Biochemist: The target is the bacterial sulfur carrier protein ThiS: MVNVLVNGEETELDNGLTVAGLVETLGLKSRRVAVELNRDVLSRERWQETTLRERDQIEIVQFVGGG

The starting design is a 94-residue minibinder: MVENYEETKEERGARIEKKHGEEGKRAVQLAVAIANEIVEKGIESDNMMEFGAAKFKKAVKEEGITDEDLRRDMLNLLLELILILQQIQEEANQ

Co-folded model of the target and the binder:
């Protein structure tokens, strides 16, 4: 288990979970979502390759629009 | 979609200002100004996040924003505005 900060909330996650995996777990897959990891915006193409580590700080922002 | 954009922006701005007071009002103004700059400069959809992130980091440093909750609220507002702008630009290109 690793402990990370997701949108300001301490969250315990499985070892090896990727940013893509976290987004999917939150039910946010495939829509307008932005991710900031450790104060850097993380482009979508890097979500699958980016593993969450102990004390990572993640901000996930979703826009719920039409379509 | 435009109607949702304006309602969302106003609602979030009010929440941030209520939570953080004058510092919140300033943070909201800065986030909105960055979004307006993206529009005025015609920043392409694929470049909006990089542009906005750079402007955000500069604004936070220049304004001396050290409160993590305030920074988080400001960041979340900006990122949502950028996501809205990206959707608007994509729809306009169709």
């Amino acid at each position: 288990m690793v402990n990370v900060l997701v949108n300001g909330e301490e969250t315990e996650l499985d070892n090896g979970l990727t940013v893509a995996g976290l987004v999917e777990t939150l039910g946010l897959k495939s829509r307008r979502v932005a991710v900031e990891l450790n104060r850097d915006v993380l482009s979508r193409e890097r979500w699958q390759e980016t593993t969450l580590r102990e004390r990572d700080q993640i901000e996930i922002v979703q826009f719920v629009g039409g379509g | 979609m435009v109607e949702n954009y304006e309602e969302t922006k106003e609602e979030r701005g009010a929440r941030i200002e209520k939570k953080h007071g004058e510092e919140g009002k300033r943070a909201v103004q800065l986030a909105v100004a960055i979004a307006n700059e993206i529009v005025e400069k015609g920043i392409e959809s694929d470049n909006m996040m990089e542009f906005g992130a750079a402007k955000f980091k500069k604004a936070v440093k220049e304004e001396g924003i050290t409160d993590e909750d305030l920074r988080r609220d400001m960041l979340n507002l900006l990122l949502e505005l950028i996501l809205i702008l990206q959707q608007i630009q994509e729809e306009a290109n169709q």

Where do they meet?

Structural biologist: Binder helices 3 and 4 cover a hydrophobic patch formed by target A34, V41, V61 and F63, bordered by charged R32, E36, R39, D40 and E59. All structures and binding outcomes here are computational estimates, not measurements.

Biochemist: What does R71I do in binder helix 4?

Structural biologist: Its predicted effect is strongly negative. The arginine forms a salt bridge with target E36 and lies against R39 despite their like charges. Isoleucine is short and uncharged, which may be why the variant has no reliable placement.

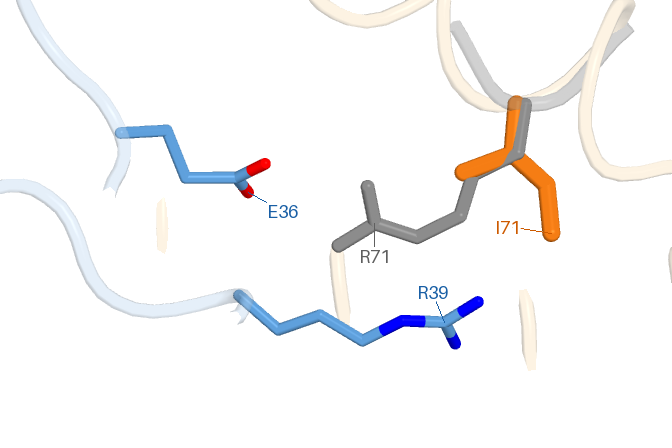
R71I overlaid on the earlier pose near target E36 and R39, with the old side chain gray, the new orange and target residues blue. These views use one predicted model apiece and draw its polar contacts as dashes; some don't hold up in repeat predictions, and the text doesn't count them.

Biochemist: And M49I with E90D?

Structural biologist: The predicted effect is positive, making this the incumbent, the design to beat. In helix 3, methionine rested on target A34, whereas isoleucine only grazes A34 and V41. In helix 4, aspartate keeps the bridge to target R32. Binder N4 and Q86 gain contacts with target F63 and R32, respectively. Neither edit can be credited alone.

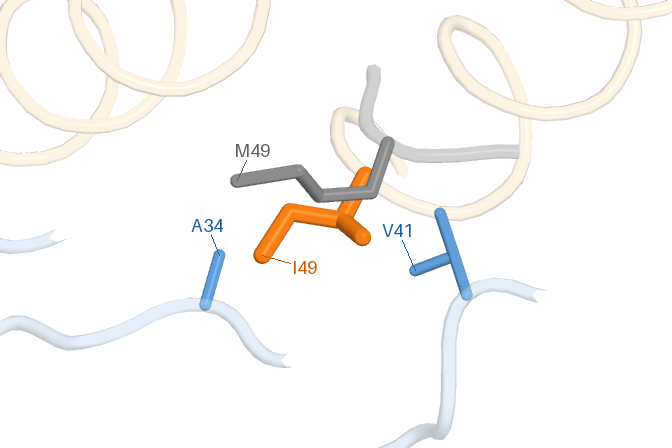
M49I beside target A34 and V41.

Biochemist: What about I49F?

Structural biologist: Negative in the prediction, so isoleucine stays. The ring sits against target A34 and V41, and binder Q87 reaches target F63, but binder Q86 leaves target R32. The added bulk may shift the binder's seating.

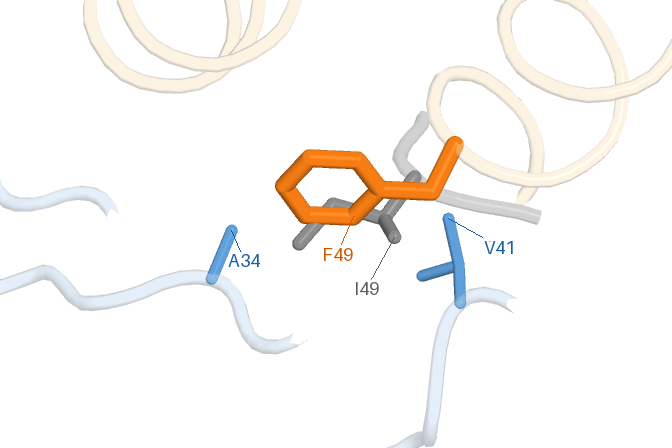
I49F beside target A34 and V41.

Biochemist: How do A53F and E68W fare together?

Structural biologist: They have a large negative predicted effect, with no dependable pose. Binder A53 in helix 3 touched target V41, and binder E68 in helix 4 paired with target R39. Crowding, lost charge or both could be responsible.

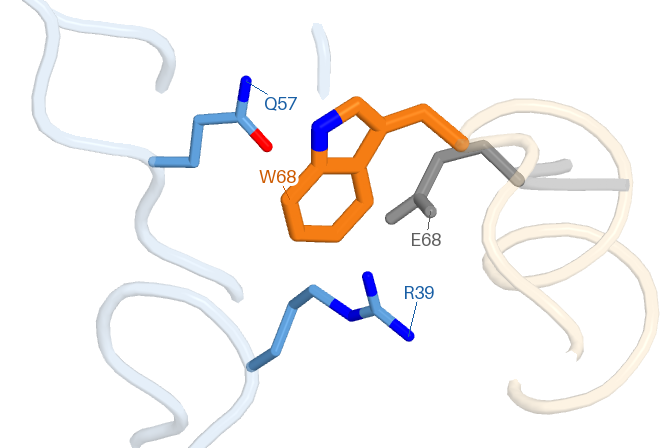
E68W near target R39 and Q57.

Biochemist: And R71L?

Structural biologist: The prediction is strongly negative, and the docking uncertain. Like isoleucine, leucine cannot bridge to target E36, suggesting that a hydrocarbon side chain is insufficient here.

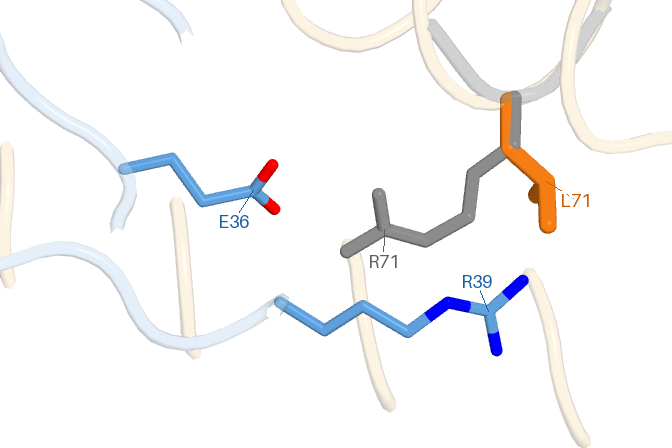
R71L overlaid on the earlier pose near target E36 and R39.

Biochemist: What happens with Q86E in helix 4?

Structural biologist: The predicted effect is positive, and the edit is kept. Glutamine leaned on target R32; glutamate instead forms a salt bridge with R44, plausibly suiting this arginine-rich edge. Binder L75 also picks up target V41.

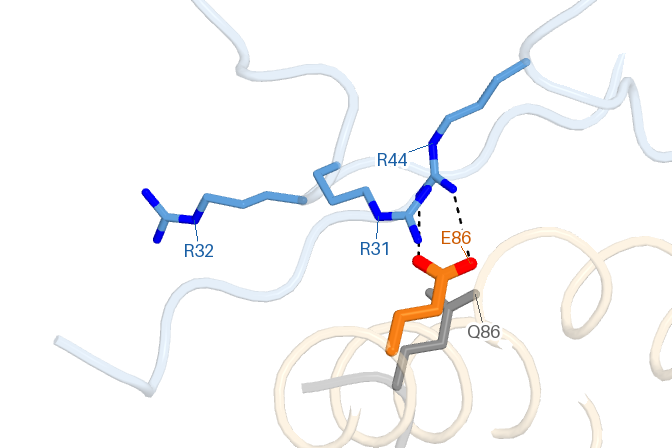
Q86E among target R31, R32 and R44.

Biochemist: How about E68S with L75V?

Structural biologist: A sharply negative predicted effect, with no trustworthy placement. Serine lacks the charge that paired with target R39, and valine shortens a helix 4 side chain that lay against target E36 and V41. Either could matter.

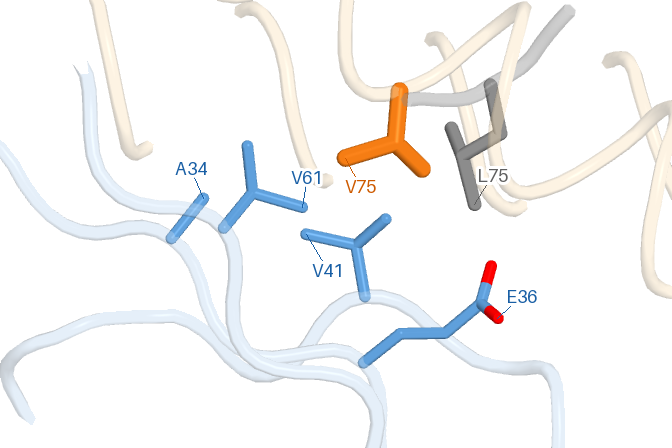
L75V near target A34, E36, V41 and V61.

Biochemist: And S45D with E68Q?

Structural biologist: That pair is strongly negative too, and its modelled pose is unreliable. Binder S45, in helix 3, only brushed target R31. Glutamine keeps glutamate's size but cannot form its salt bridge to target R39. I suspect that loss, though the edits are not separated.

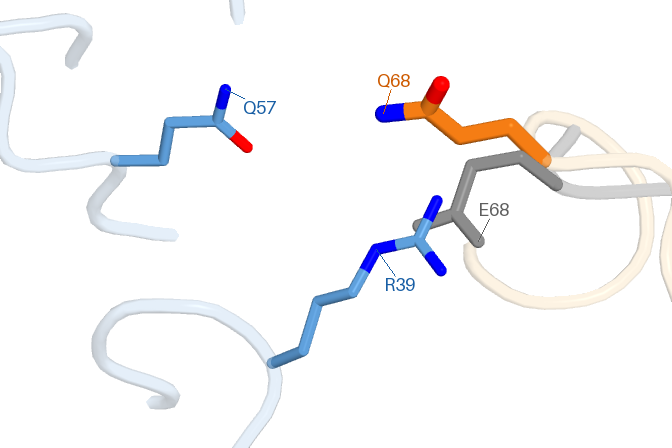
E68Q near target R39 and Q57.

Biochemist: What does R72H do in helix 4?

Structural biologist: Its computed effect is strongly negative. Arginine lay against target E59 and paired with its charge. Histidine, shorter and mostly neutral, scarcely reaches E36 or E59. Binder E6 gains target V64, while binder N4 loses target F63.

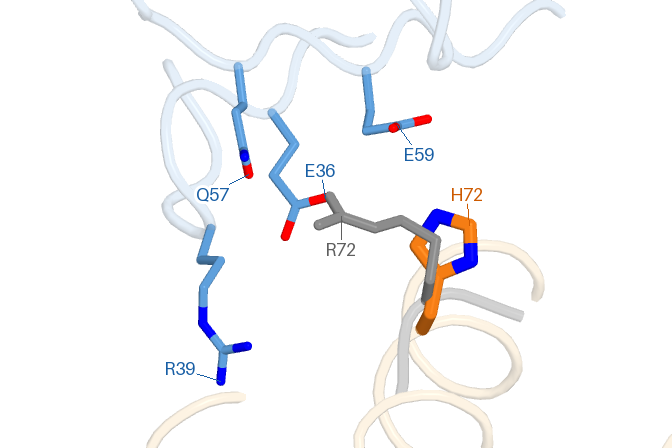
R72H near target E36, R39, Q57 and E59.

Biochemist: And E50D in helix 3?

Structural biologist: Positive, by prediction, so it joins the incumbent. Glutamate had no consistent partner. Aspartate hydrogen-bonds to target S43, which apparently outweighs sitting near the like charge of target E45.

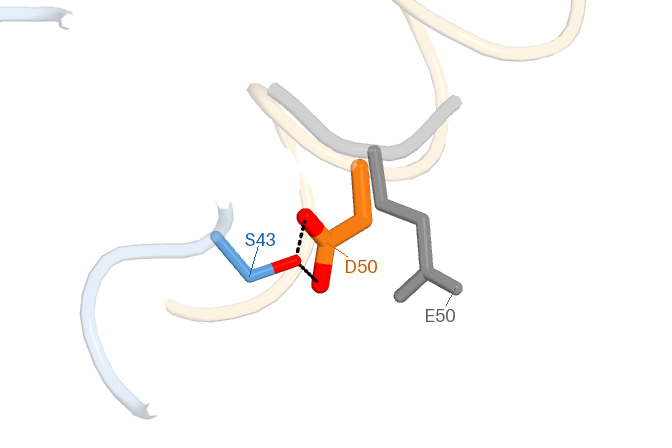
E50D beside target S43.

Biochemist: What about E68Y?

Structural biologist: The predicted effect is very negative, leaving no convincing pose. This edit isolates binder position 68, and every replacement there removes the charge, supporting the inference that the bridge to target R39 matters.

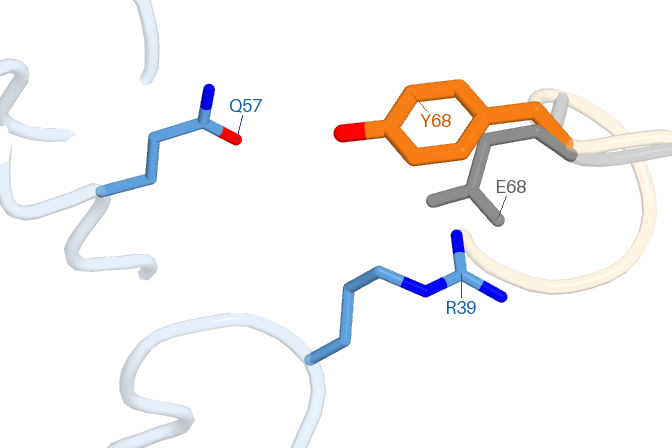
E68Y overlaid on the earlier pose near target R39 and Q57.

Biochemist: How does T8K in helix 1 fare?

Structural biologist: It has a negative predicted effect. Threonine skimmed target F63, and lysine finds no lasting partner. So small a contact change leaves the result unexplained.

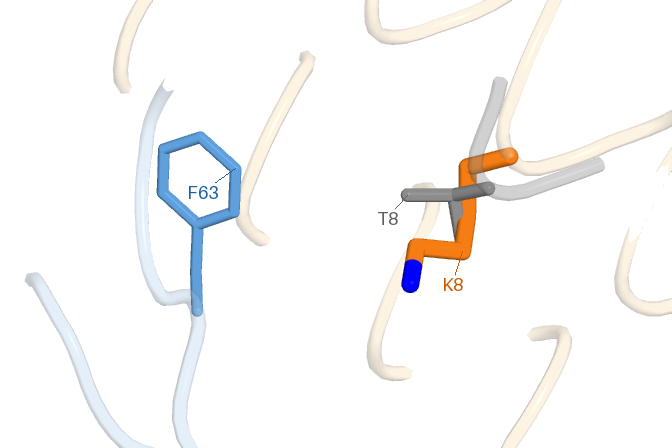
T8K near target F63.

Biochemist: And T8V with L79F?

Structural biologist: Here the predicted effect is positive, and both carry forward. Valine, like lysine, has no stable target contact. In helix 4, phenylalanine keeps leucine's contacts with target A34 and V61 and adds V41, perhaps filling the hydrophobic patch more fully. Binder L75 trades target V41 for E59, to which binder N76 now hydrogen-bonds. The ring is a plausible cause, but is not tested alone.

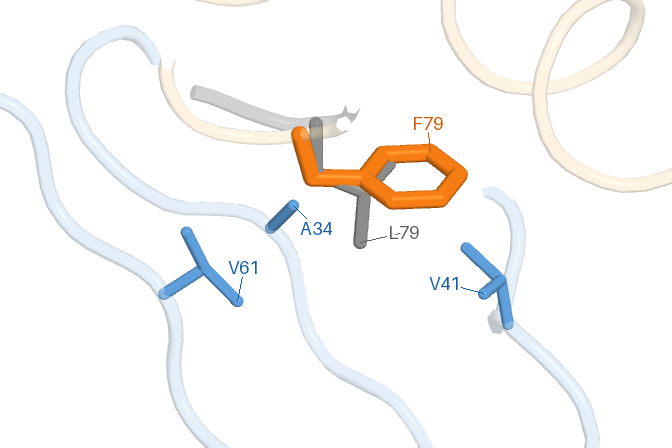
L79F among target A34, V41 and V61.

Biochemist: What follows from I84F and Q87E in helix 4?

Structural biologist: A large negative predicted effect. Phenylalanine meets target F63, as isoleucine did. Glutamate turns a hydrogen bond with target R32 into a salt bridge and also touches F63. Despite other gains, binder N4, D50 and N76 lose their links to target F63, S43 and E59, respectively, so the pair may disturb the wider fit.

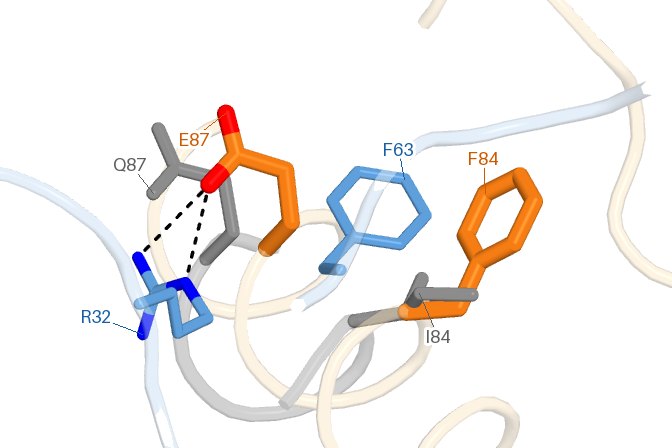
Q87E and I84F beside target R32 and F63.

Biochemist: And D46E with I84V?

Structural biologist: The prediction comes out strongly negative. In helix 3, aspartate bridged to target R31, while the longer glutamate has no regular partner. Valine still meets target F63. Binder D90 also leaves target R31, joining binder E86 in bridging to target R32. Abandoning R31 may be costly, though the smaller valine could contribute.

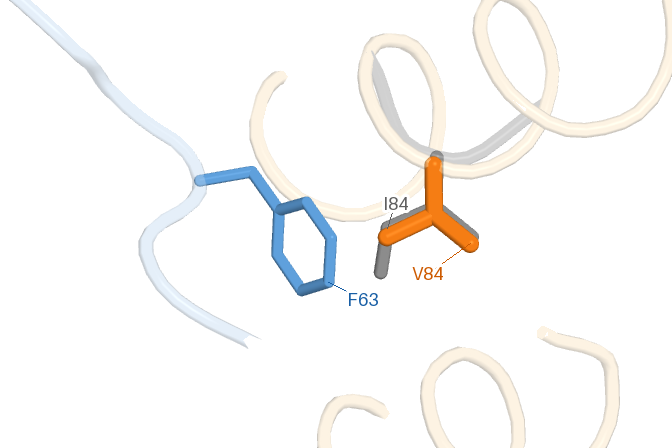
I84V beside target F63.

Biochemist: What does D50L do?

Structural biologist: Its predicted effect is negative. Leucine exchanges the hydrogen bond to target S43 for packing against V41. Binder N76, E86 and D90 lose polar links too, and the added packing seemingly fails to compensate.

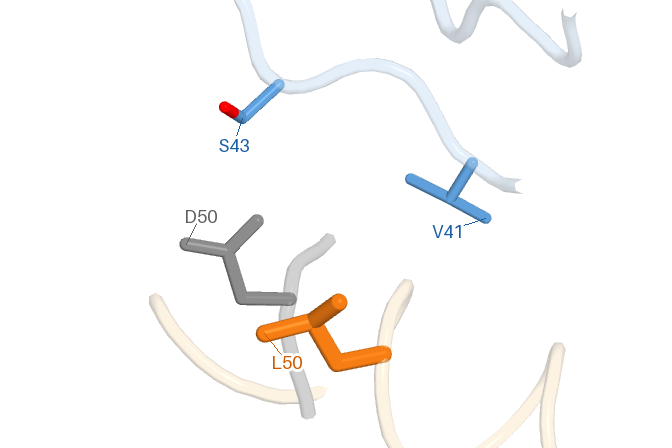
D50L near target V41 and S43.

Biochemist: And R71I on the present incumbent?

Structural biologist: Strongly negative again in the prediction, without a credible placement. The accumulated edits apparently cannot make up for removing the arginine that bridges to target E36.

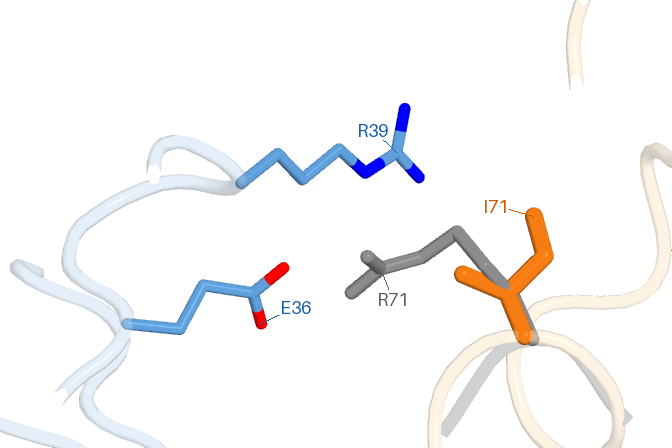
R71I overlaid on the incumbent's pose near target E36 and R39.

Biochemist: How about L83A with D90F?

Structural biologist: The predicted effect is heavily negative, and the pose is uncertain. Binder L83, in helix 4, nestled among target R32, V33, V61, Q62 and F63, so alanine probably leaves a hollow. Phenylalanine removes the charge that paired with target R31. Their shares cannot be separated.

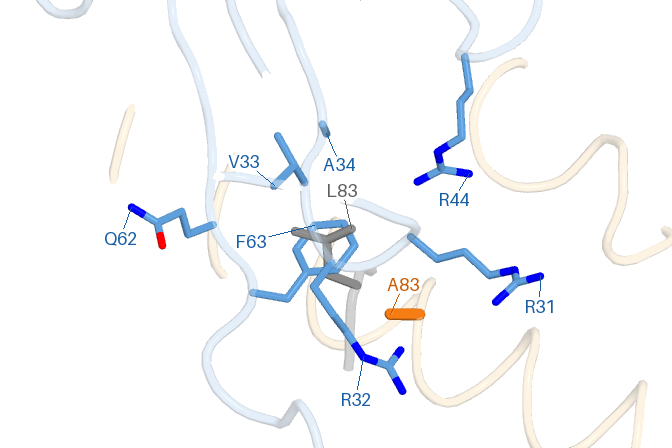
L83A among target R31, R32, V33, A34, R44, Q62 and F63.

Biochemist: Which variant ranks highest overall?

Structural biologist: The one carrying T8V, M49I, E50D, L79F, Q86E and E90D. Their combined predicted effect is strongly positive against the start, and the interface is modelled with confidence.

Its sequence is: MVENYEEVKEERGARIEKKHGEEGKRAVQLAVAIANEIVEKGIESDNMIDFGAAKFKKAVKEEGITDEDLRRDMLNLLFELILILEQIQDEANQ

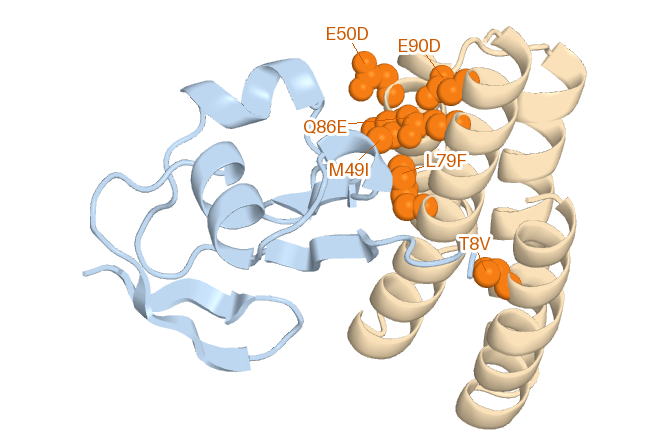
The final complex, with the target pale blue, the binder pale orange and side chains differing from the start as orange spheres.

Biochemist: So what does this target want from a binder?

Structural biologist: The predictions favor a hydrophobic center, with binder F79 over target A34, V41 and V61, binder L83 and I84 against target F63, and binder A53 and L75 alongside. At one edge, they favor binder arginines at 71 and 72 facing target E36 and E59, and glutamate at 68 facing target R39. At the other, they favor acidic side chains: binder D50 for target S43, binder E86 for target R44, and binder D46 and D90 for target R31.

On the binder, they disfavor removing the charges at 68, 71 or 72, and placing phenylalanine at 49, leucine at 50 or lysine at 8. Enlarging 53, shrinking 75 or 83, and resizing 84 also look risky, although that evidence comes only from paired edits.